Fitting a nanobody to a DUF2835 domain

A protein surface built from strands and loops poses a double chemical problem. Its exposed backbone and polar side chains need partners to replace the water they give up, while its nonpolar patches need side chains of matching shape. Here that surface belongs to a DUF2835 domain-containing protein from Verrucomicrobiota, and the binder is a nanobody, numbered sequentially along its chain. All structures and binding effects described here are computed predictions, not measurements.

Target: MPDLILELHLTPDQMLGYYRGAVRTIVARATNGQTVQFPASVLQRHVTADGVHGRFRMEFDASHKFVRLEQLPG

Starting nanobody: QVQLVESGGGSVQAGGSLRLSCAASGQISSLIVVGWFRQAPGKEREGVAALIPSNGIPYYADSVKGRFTVSLDNAKNTVYLQMNSLKPEDTALYYCAAADGVIVFFLNPDEYDYWGQGTQVTVSA

Structure prediction before any mutation:
Amino acid sequence: MPDLILELHLTPDQMLGYYRGAVRTIVARATNGQTVQFPASVLQRHVTADGVHGRFRMEFDASHKFVRLEQLPG
Amino acid sequence: QVQLVESGGGSVQAGGSLRLSCAASGQISSLIVVGWFRQAPGKEREGVAALIPSNGIPYYADSVKGRFTVSLDNAKNTVYLQMNSLKPEDTALYYCAAADGVIVFFLNPDEYDYWGQGTQVTVSA
């Protein structure tokens, strides 16, 4: 599975739902048009007071398993 | 841009069934989620059901689980809401909605981008 690029703009309230157990999975469209579904915990290292905002690279290994989410410049 | 048109509303007695349809002007398969919402007079709009077109996985409000079924017909570019065992409490204006981009709370109307005009469902005792 190739790397996917995500443009994310999530509010603090959307991320608060993760911490309270109400939200476990996020569905988003990658820039290549694919729909991706991933655990909200993937975003935890990127949460700020304003939520999660930016462009991200989602990386997968040769077995198509999630490896990491890296925030991109810009 | 996606335009959504609901149909299939009407009046039934409690215990009856109705099937709502949501026809889309664009490809439903290109949307990340399609949802059904309802609003009774004097109440806030609430989520009823949602479906992820890419994998067909549905989500339901607790109040409708086991009674309502959401489904997708890609060939007709239409999402359906089958409503069985209807109760007077189900009386509301029902909306089809869709999101493009990202969704976290599948039943939260504030996360949806495109909205239909609604179809009325009335359930009499």

In the starting model, the binder's CDR3 loop runs along a target strand, pairing backbones at target V27 and R29. CDR1 lies over the same strand, and CDR2 reaches target T35 and Q37. Each candidate mutates the binder and is compared with the best design so far, initially this one.

What is your call on V104P: keep, cut or indifferent? Prediction: cut, as binding worsens. This CDR3 valine rests against target Q14, V23 and I26, and with proline the model finds no reliable placement. Proline's ring probably restricts a backbone that must follow the target's strand.

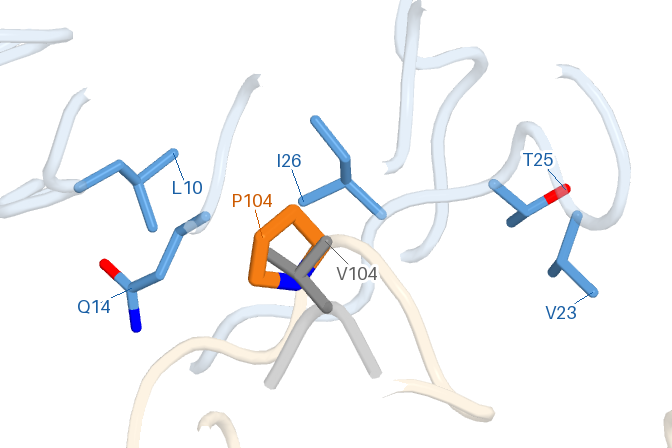
V104P beside target Q14, V23 and I26, with the old side chain gray, the new one orange and target residues blue. Dashes in these pictures mark polar contacts in a single prediction; a bond that most other predictions lack is treated as absent in the text.

Does the I52E variant retain less predicted affinity than the best design so far? Prediction: yes, it retains less. Binder I52, in CDR2, only grazes target V27, yet glutamate leaves the pose uncertain. A charge beside this nonpolar residue may be costly.

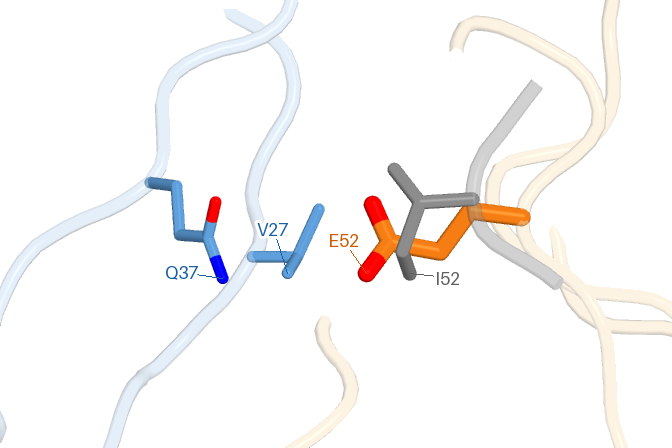
I52E with target V27 and Q37.

Is V102M+F106M+E111L harmful or helpful? Prediction: harmful, apparently. These CDR3 mutations alter the packing on target L10, A28 and V27 and remove the carboxylate that hydrogen-bonds to target Q14. No convincing complex forms, and the blame cannot be divided.

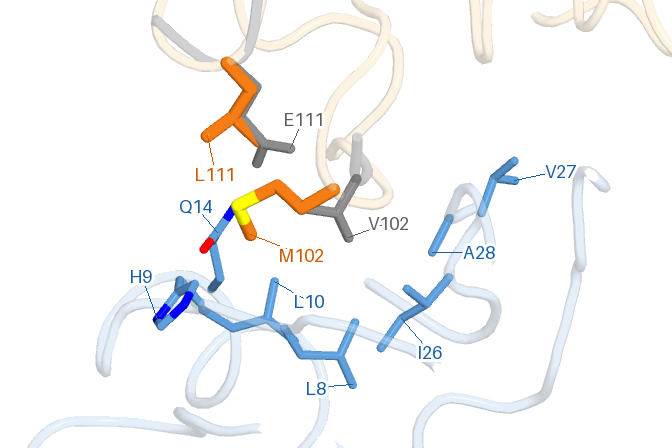
V102M and E111L, overlaid on the earlier pose, near target L10, Q14 and A28.

Is the interaction likely to be reinforced by I32T+V102P+I103L? Prediction: no, likely undermined, with no settled pose. Threonine offers less nonpolar surface where CDR1's I32 covers target V27, A28, R29 and T35. Proline lands between the two backbone-paired CDR3 residues, so it is another suspect.

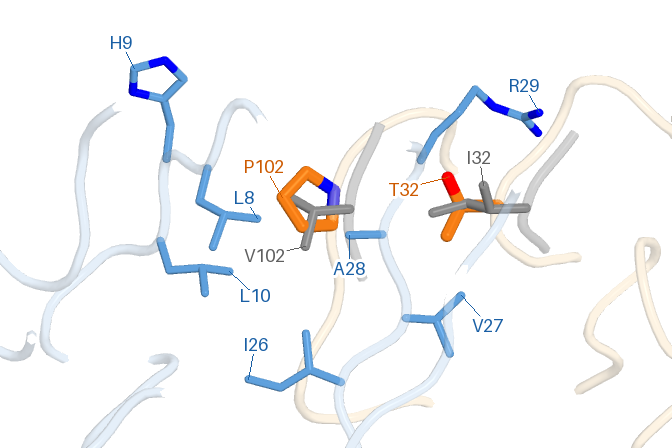
V102P and I32T near target L10, V27, A28 and R29.

Would you keep N55D+G101R+F105W, cut it or be indifferent? Prediction: cut, since binding weakens. Binder N55 hydrogen-bonds to target Q37, G101 pairs with the target R29 backbone, and F105 lies on target Q14, G17 and V23. The variant cannot be placed reliably, leaving the cause open.

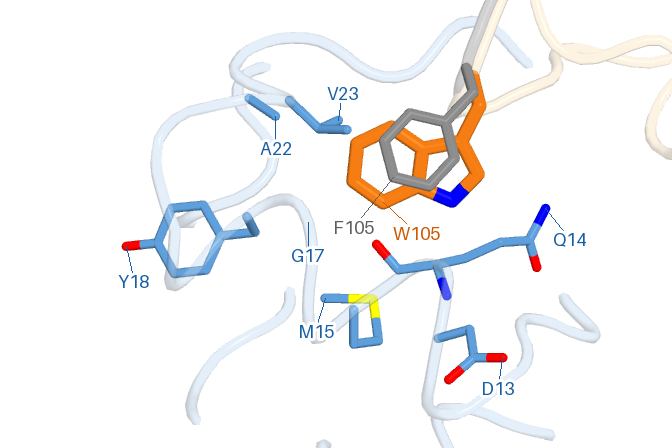
F105W, overlaid on the earlier pose, near target Q14, G17 and V23.

Does N55H+G101F+V102I+V104M lower the modelled affinity? Prediction: yes, and the pose becomes doubtful. All four side chains grow, including the two valines facing target L10 and I26. Crowding is plausible, though no single mutation is isolated.

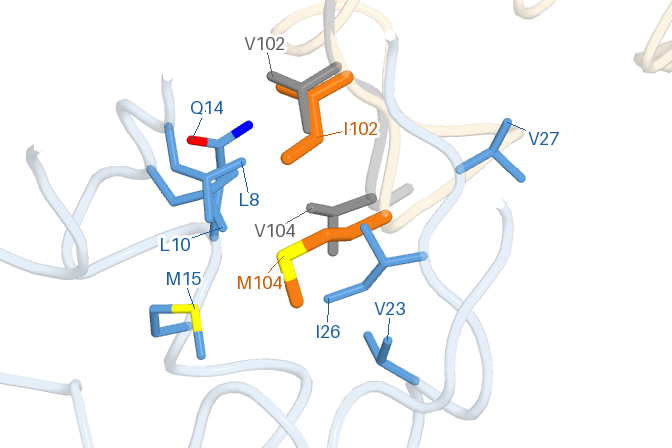
V104M and V102I near target L10, V23 and I26.

Is N55Y a help or a harm? Prediction: a harm, apparently. The small CDR2 amide that bonds to target Q37 becomes a large ring, and no clear pose remains. The ring may be too bulky there.

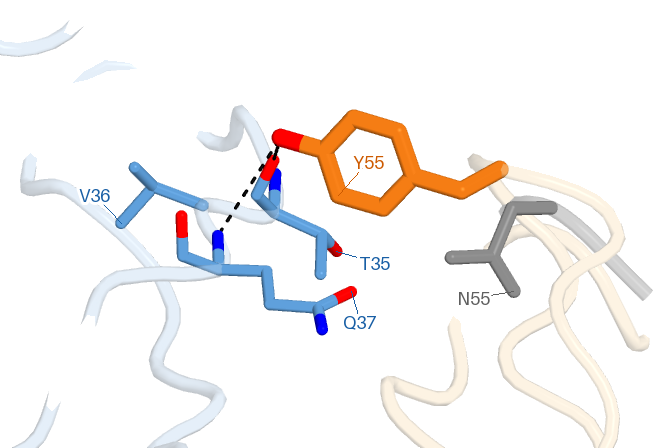
N55Y beside target T35 and Q37.

Is I103Y likely to strengthen the interaction? Prediction: no, it likely weakens it. Binder I103 meets target V27 with both backbone and side chain, whereas the tyrosine variant finds no dependable fit. This position probably prefers a smaller, aliphatic group.

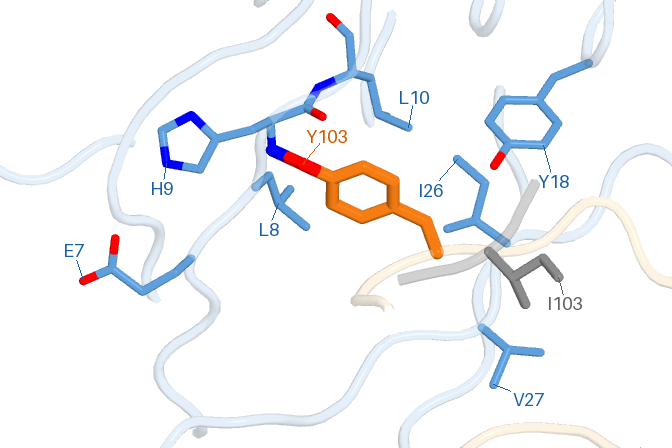
I103Y near target I26 and V27.

Keep, cut or indifferent on S30E+L31Y+V102L+F106H? Prediction: cut, because binding declines. The CDR1 pair sits by target R29, while binder V102 and F106 cover nonpolar strand residues. Glutamate might seem a natural partner for the arginine, but this combination yields no credible pose.

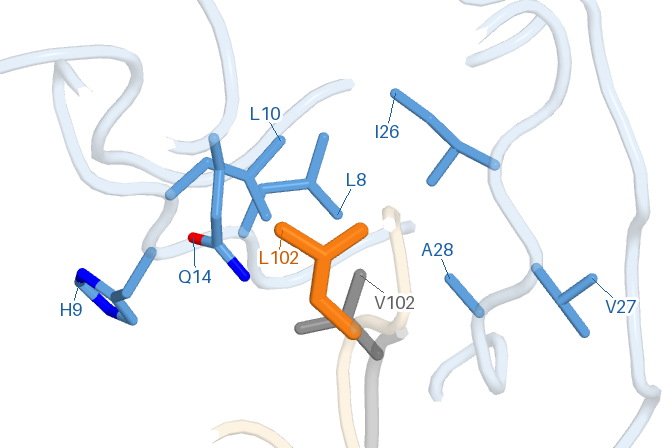
V102L, overlaid on the earlier pose, near target L10 and A28.

Does S30F+I32N+G101A+V104L leave less predicted affinity? Prediction: yes, less, and no firm placement. Asparagine puts a polar group where binder I32 covers the strand, and leucine reshapes the contact with target I26. Either could matter, as could the other mutations.

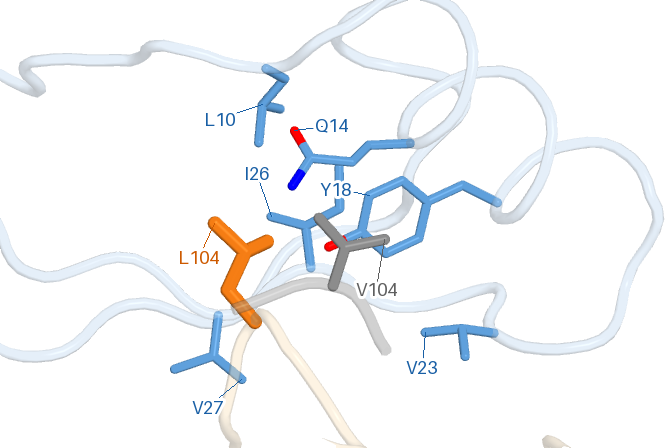
V104L near target Q14, V23 and I26.

Is G101F harmful or helpful? Prediction: neither, apparently. Phenylalanine keeps the backbone hydrogen bond to target R29 that glycine makes. This position seems to work through its main chain, so G101F alone is unlikely to explain the earlier loss that included it. Glycine stays.

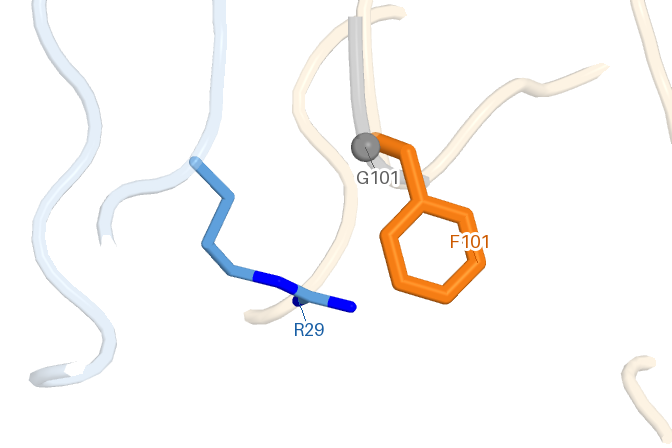
G101F beside target R29.

Is binding likely to be reinforced by L31D+I32D+I52V+Y59N? Prediction: no, likely undermined, and the pose is unresolved. Two aspartates arrive near target R29, but one replaces binder I32's broad nonpolar contact. The CDR2 tyrosine that bonds to target Q37 also goes, so several causes are possible.

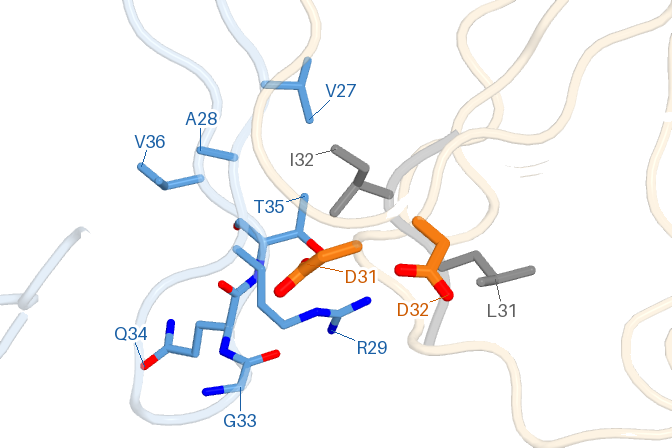
I32D and L31D, overlaid on the earlier pose, near target V27, R29 and T35.

What is your verdict on S54T+D100N+G101S? Prediction: indifferent, as binding is about flat. Threonine still touches target T35, and serine preserves the backbone pairing. Binder N100 trades a salt bridge with target R29 for hydrogen bonds and packing, suggesting that the charge is dispensable. The starting design remains the reference.

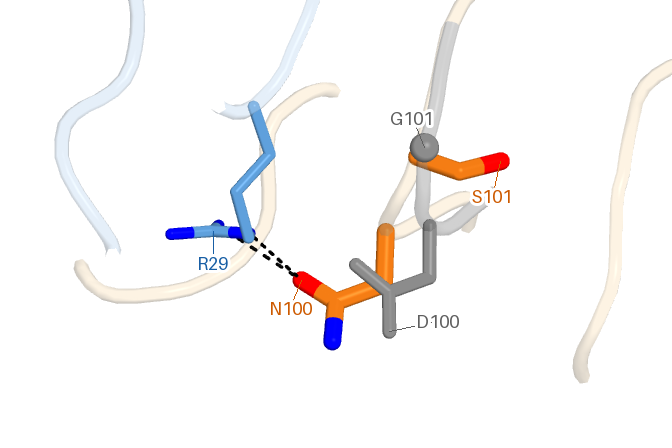
G101S and D100N beside target R29.

Does A99V+F105D+D110N hold less modelled affinity than the best design so far? Prediction: no, it holds more, and all three CDR3 mutations are carried forward. Binder positions 99 and 110 make no lasting target contact before or after, and aspartate gives up F105's packing on target Q14, G17 and V23. The contacts do not explain the gain.

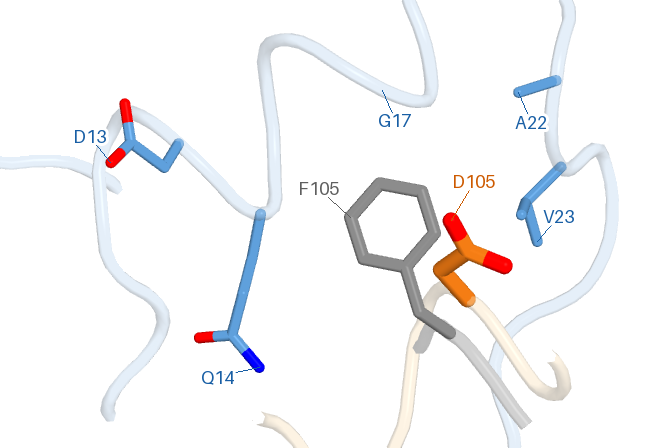
F105D near target Q14, G17 and V23.

Does Y59F+G101K+I103L+D105F hurt or help? Prediction: it helps, apparently, and becomes the best design so far. Binder K101 and L103 keep their backbone bonds, while F59, like the tyrosine just before it, only brushes target Q37. The restored F105 now lies against target Y18, Y19, A22, V23 and R24, a loop offering aromatic and aliphatic surface. Binder V104 gains packing on target R24 and a backbone bond to target T25, and binder L107's backbone bonds to target Y19. CDR3 seems to have reseated, though no one mutation can take the credit yet.

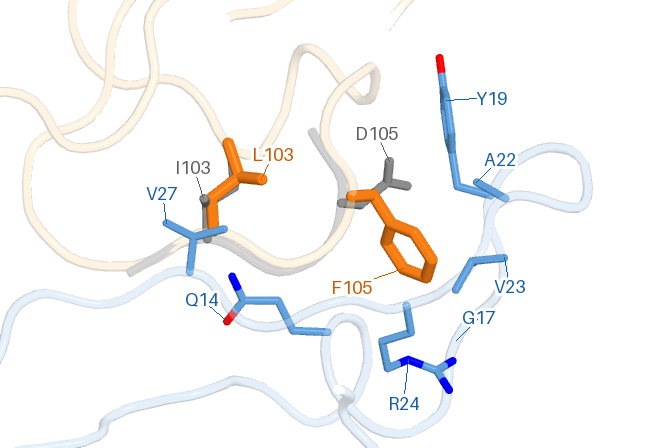
D105F and I103L near target Y19, A22, V23, R24 and V27.

Is the interaction likely to be reinforced by F59Y? Prediction: yes, likely reinforced, so it is kept. Phenylalanine's glancing touch on target Q37 becomes a hydrogen bond. Since the two residues differ only by a hydroxyl, that group is the probable source of the gain.

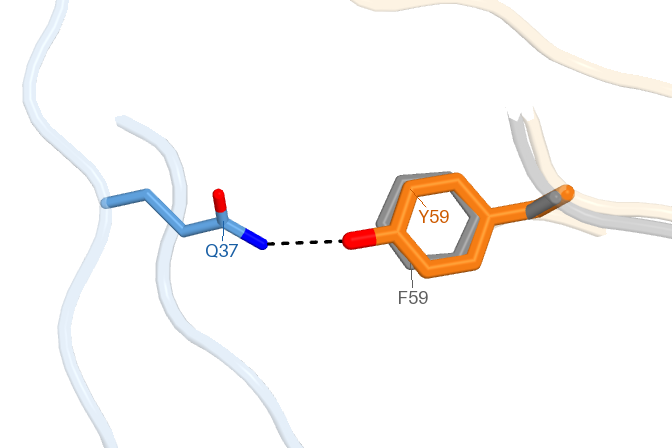
F59Y beside target Q37.

What is your call on I32K+V34L+V104E+F106A? Prediction: cut, as binding worsens sharply and no trustworthy pose survives. Charges replace the nonpolar side chains at binder positions 32 and 104, and alanine removes the ring covering target V27. Those changes seem likelier causes than V34L, at a position with no consistent target contact, but none is tested alone.

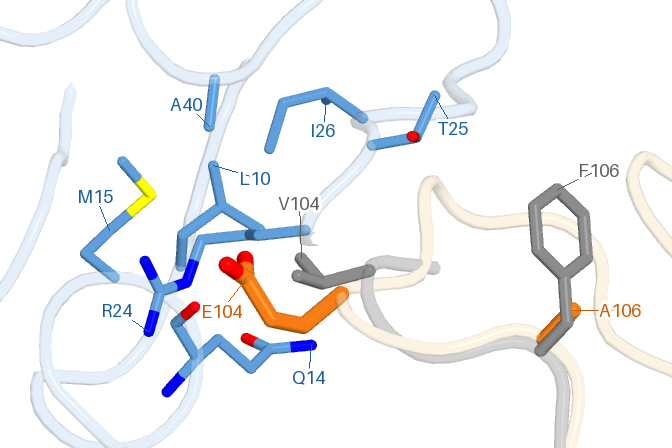
V104E and F106A, overlaid on the earlier pose, near target Q14, R24 and I26.

Does the L103I variant retain less predicted affinity? Prediction: yes, far less. The backbone bond to target V27 persists, but the binder loses the bonds from V104 to target T25 and from L107 to target Y19, along with F105's contact with target A22. Binder N55 regains target Q37 and F105 regains target Q14, as in the starting model. Moving the side chain's branch next to the backbone apparently shifts how the loop sits, so leucine stays.

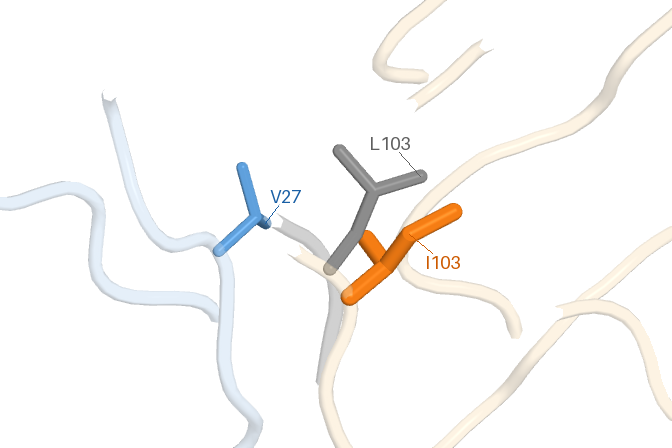
L103I beside target V27.

The best design overall is therefore the one completed by F59Y, which differs from the start by A99V+G101K+I103L+D110N. It is predicted to bind far better than the start, with moderate confidence in the modelled interface.

Final nanobody: QVQLVESGGGSVQAGGSLRLSCAASGQISSLIVVGWFRQAPGKEREGVAALIPSNGIPYYADSVKGRFTVSLDNAKNTVYLQMNSLKPEDTALYYCAAVDKVLVFFLNPNEYDYWGQGTQVTVSA

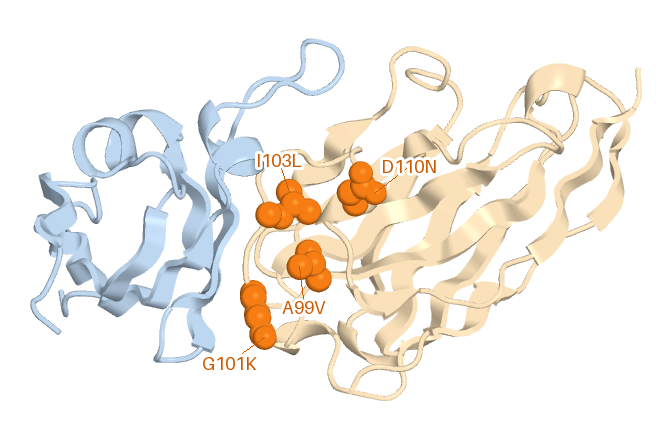
The final complex, with the target pale blue, the binder pale orange and side chains that differ from the start as orange spheres.

The predictions favor a CDR3 that pairs its backbone with the target's strand, through binder positions 101, 103 and 104 to target R29, V27 and T25. Position 101 accepts varied side chains. Position 103 does best with leucine in the final setting, where even isoleucine is costly. Valines at 102 and 104 suit target L10, A28 and I26, while binder I32 and F106 supply nonpolar cover for target V27, although most changes to these four come in groups.

Beyond the strand, the favored design lays binder F105 on the target loop from Y18 to R24 and brings binder residues 107 to 109 against target Y19. It offers the Y59 hydroxyl to target Q37 and the E111 carboxylate to target Q14, and needs no salt bridge to target R29. The predictions argue against proline in the paired stretch, tyrosine at binder positions 55 or 103, and glutamate at 52, and more tentatively against polar or charged replacements for I32 and V104.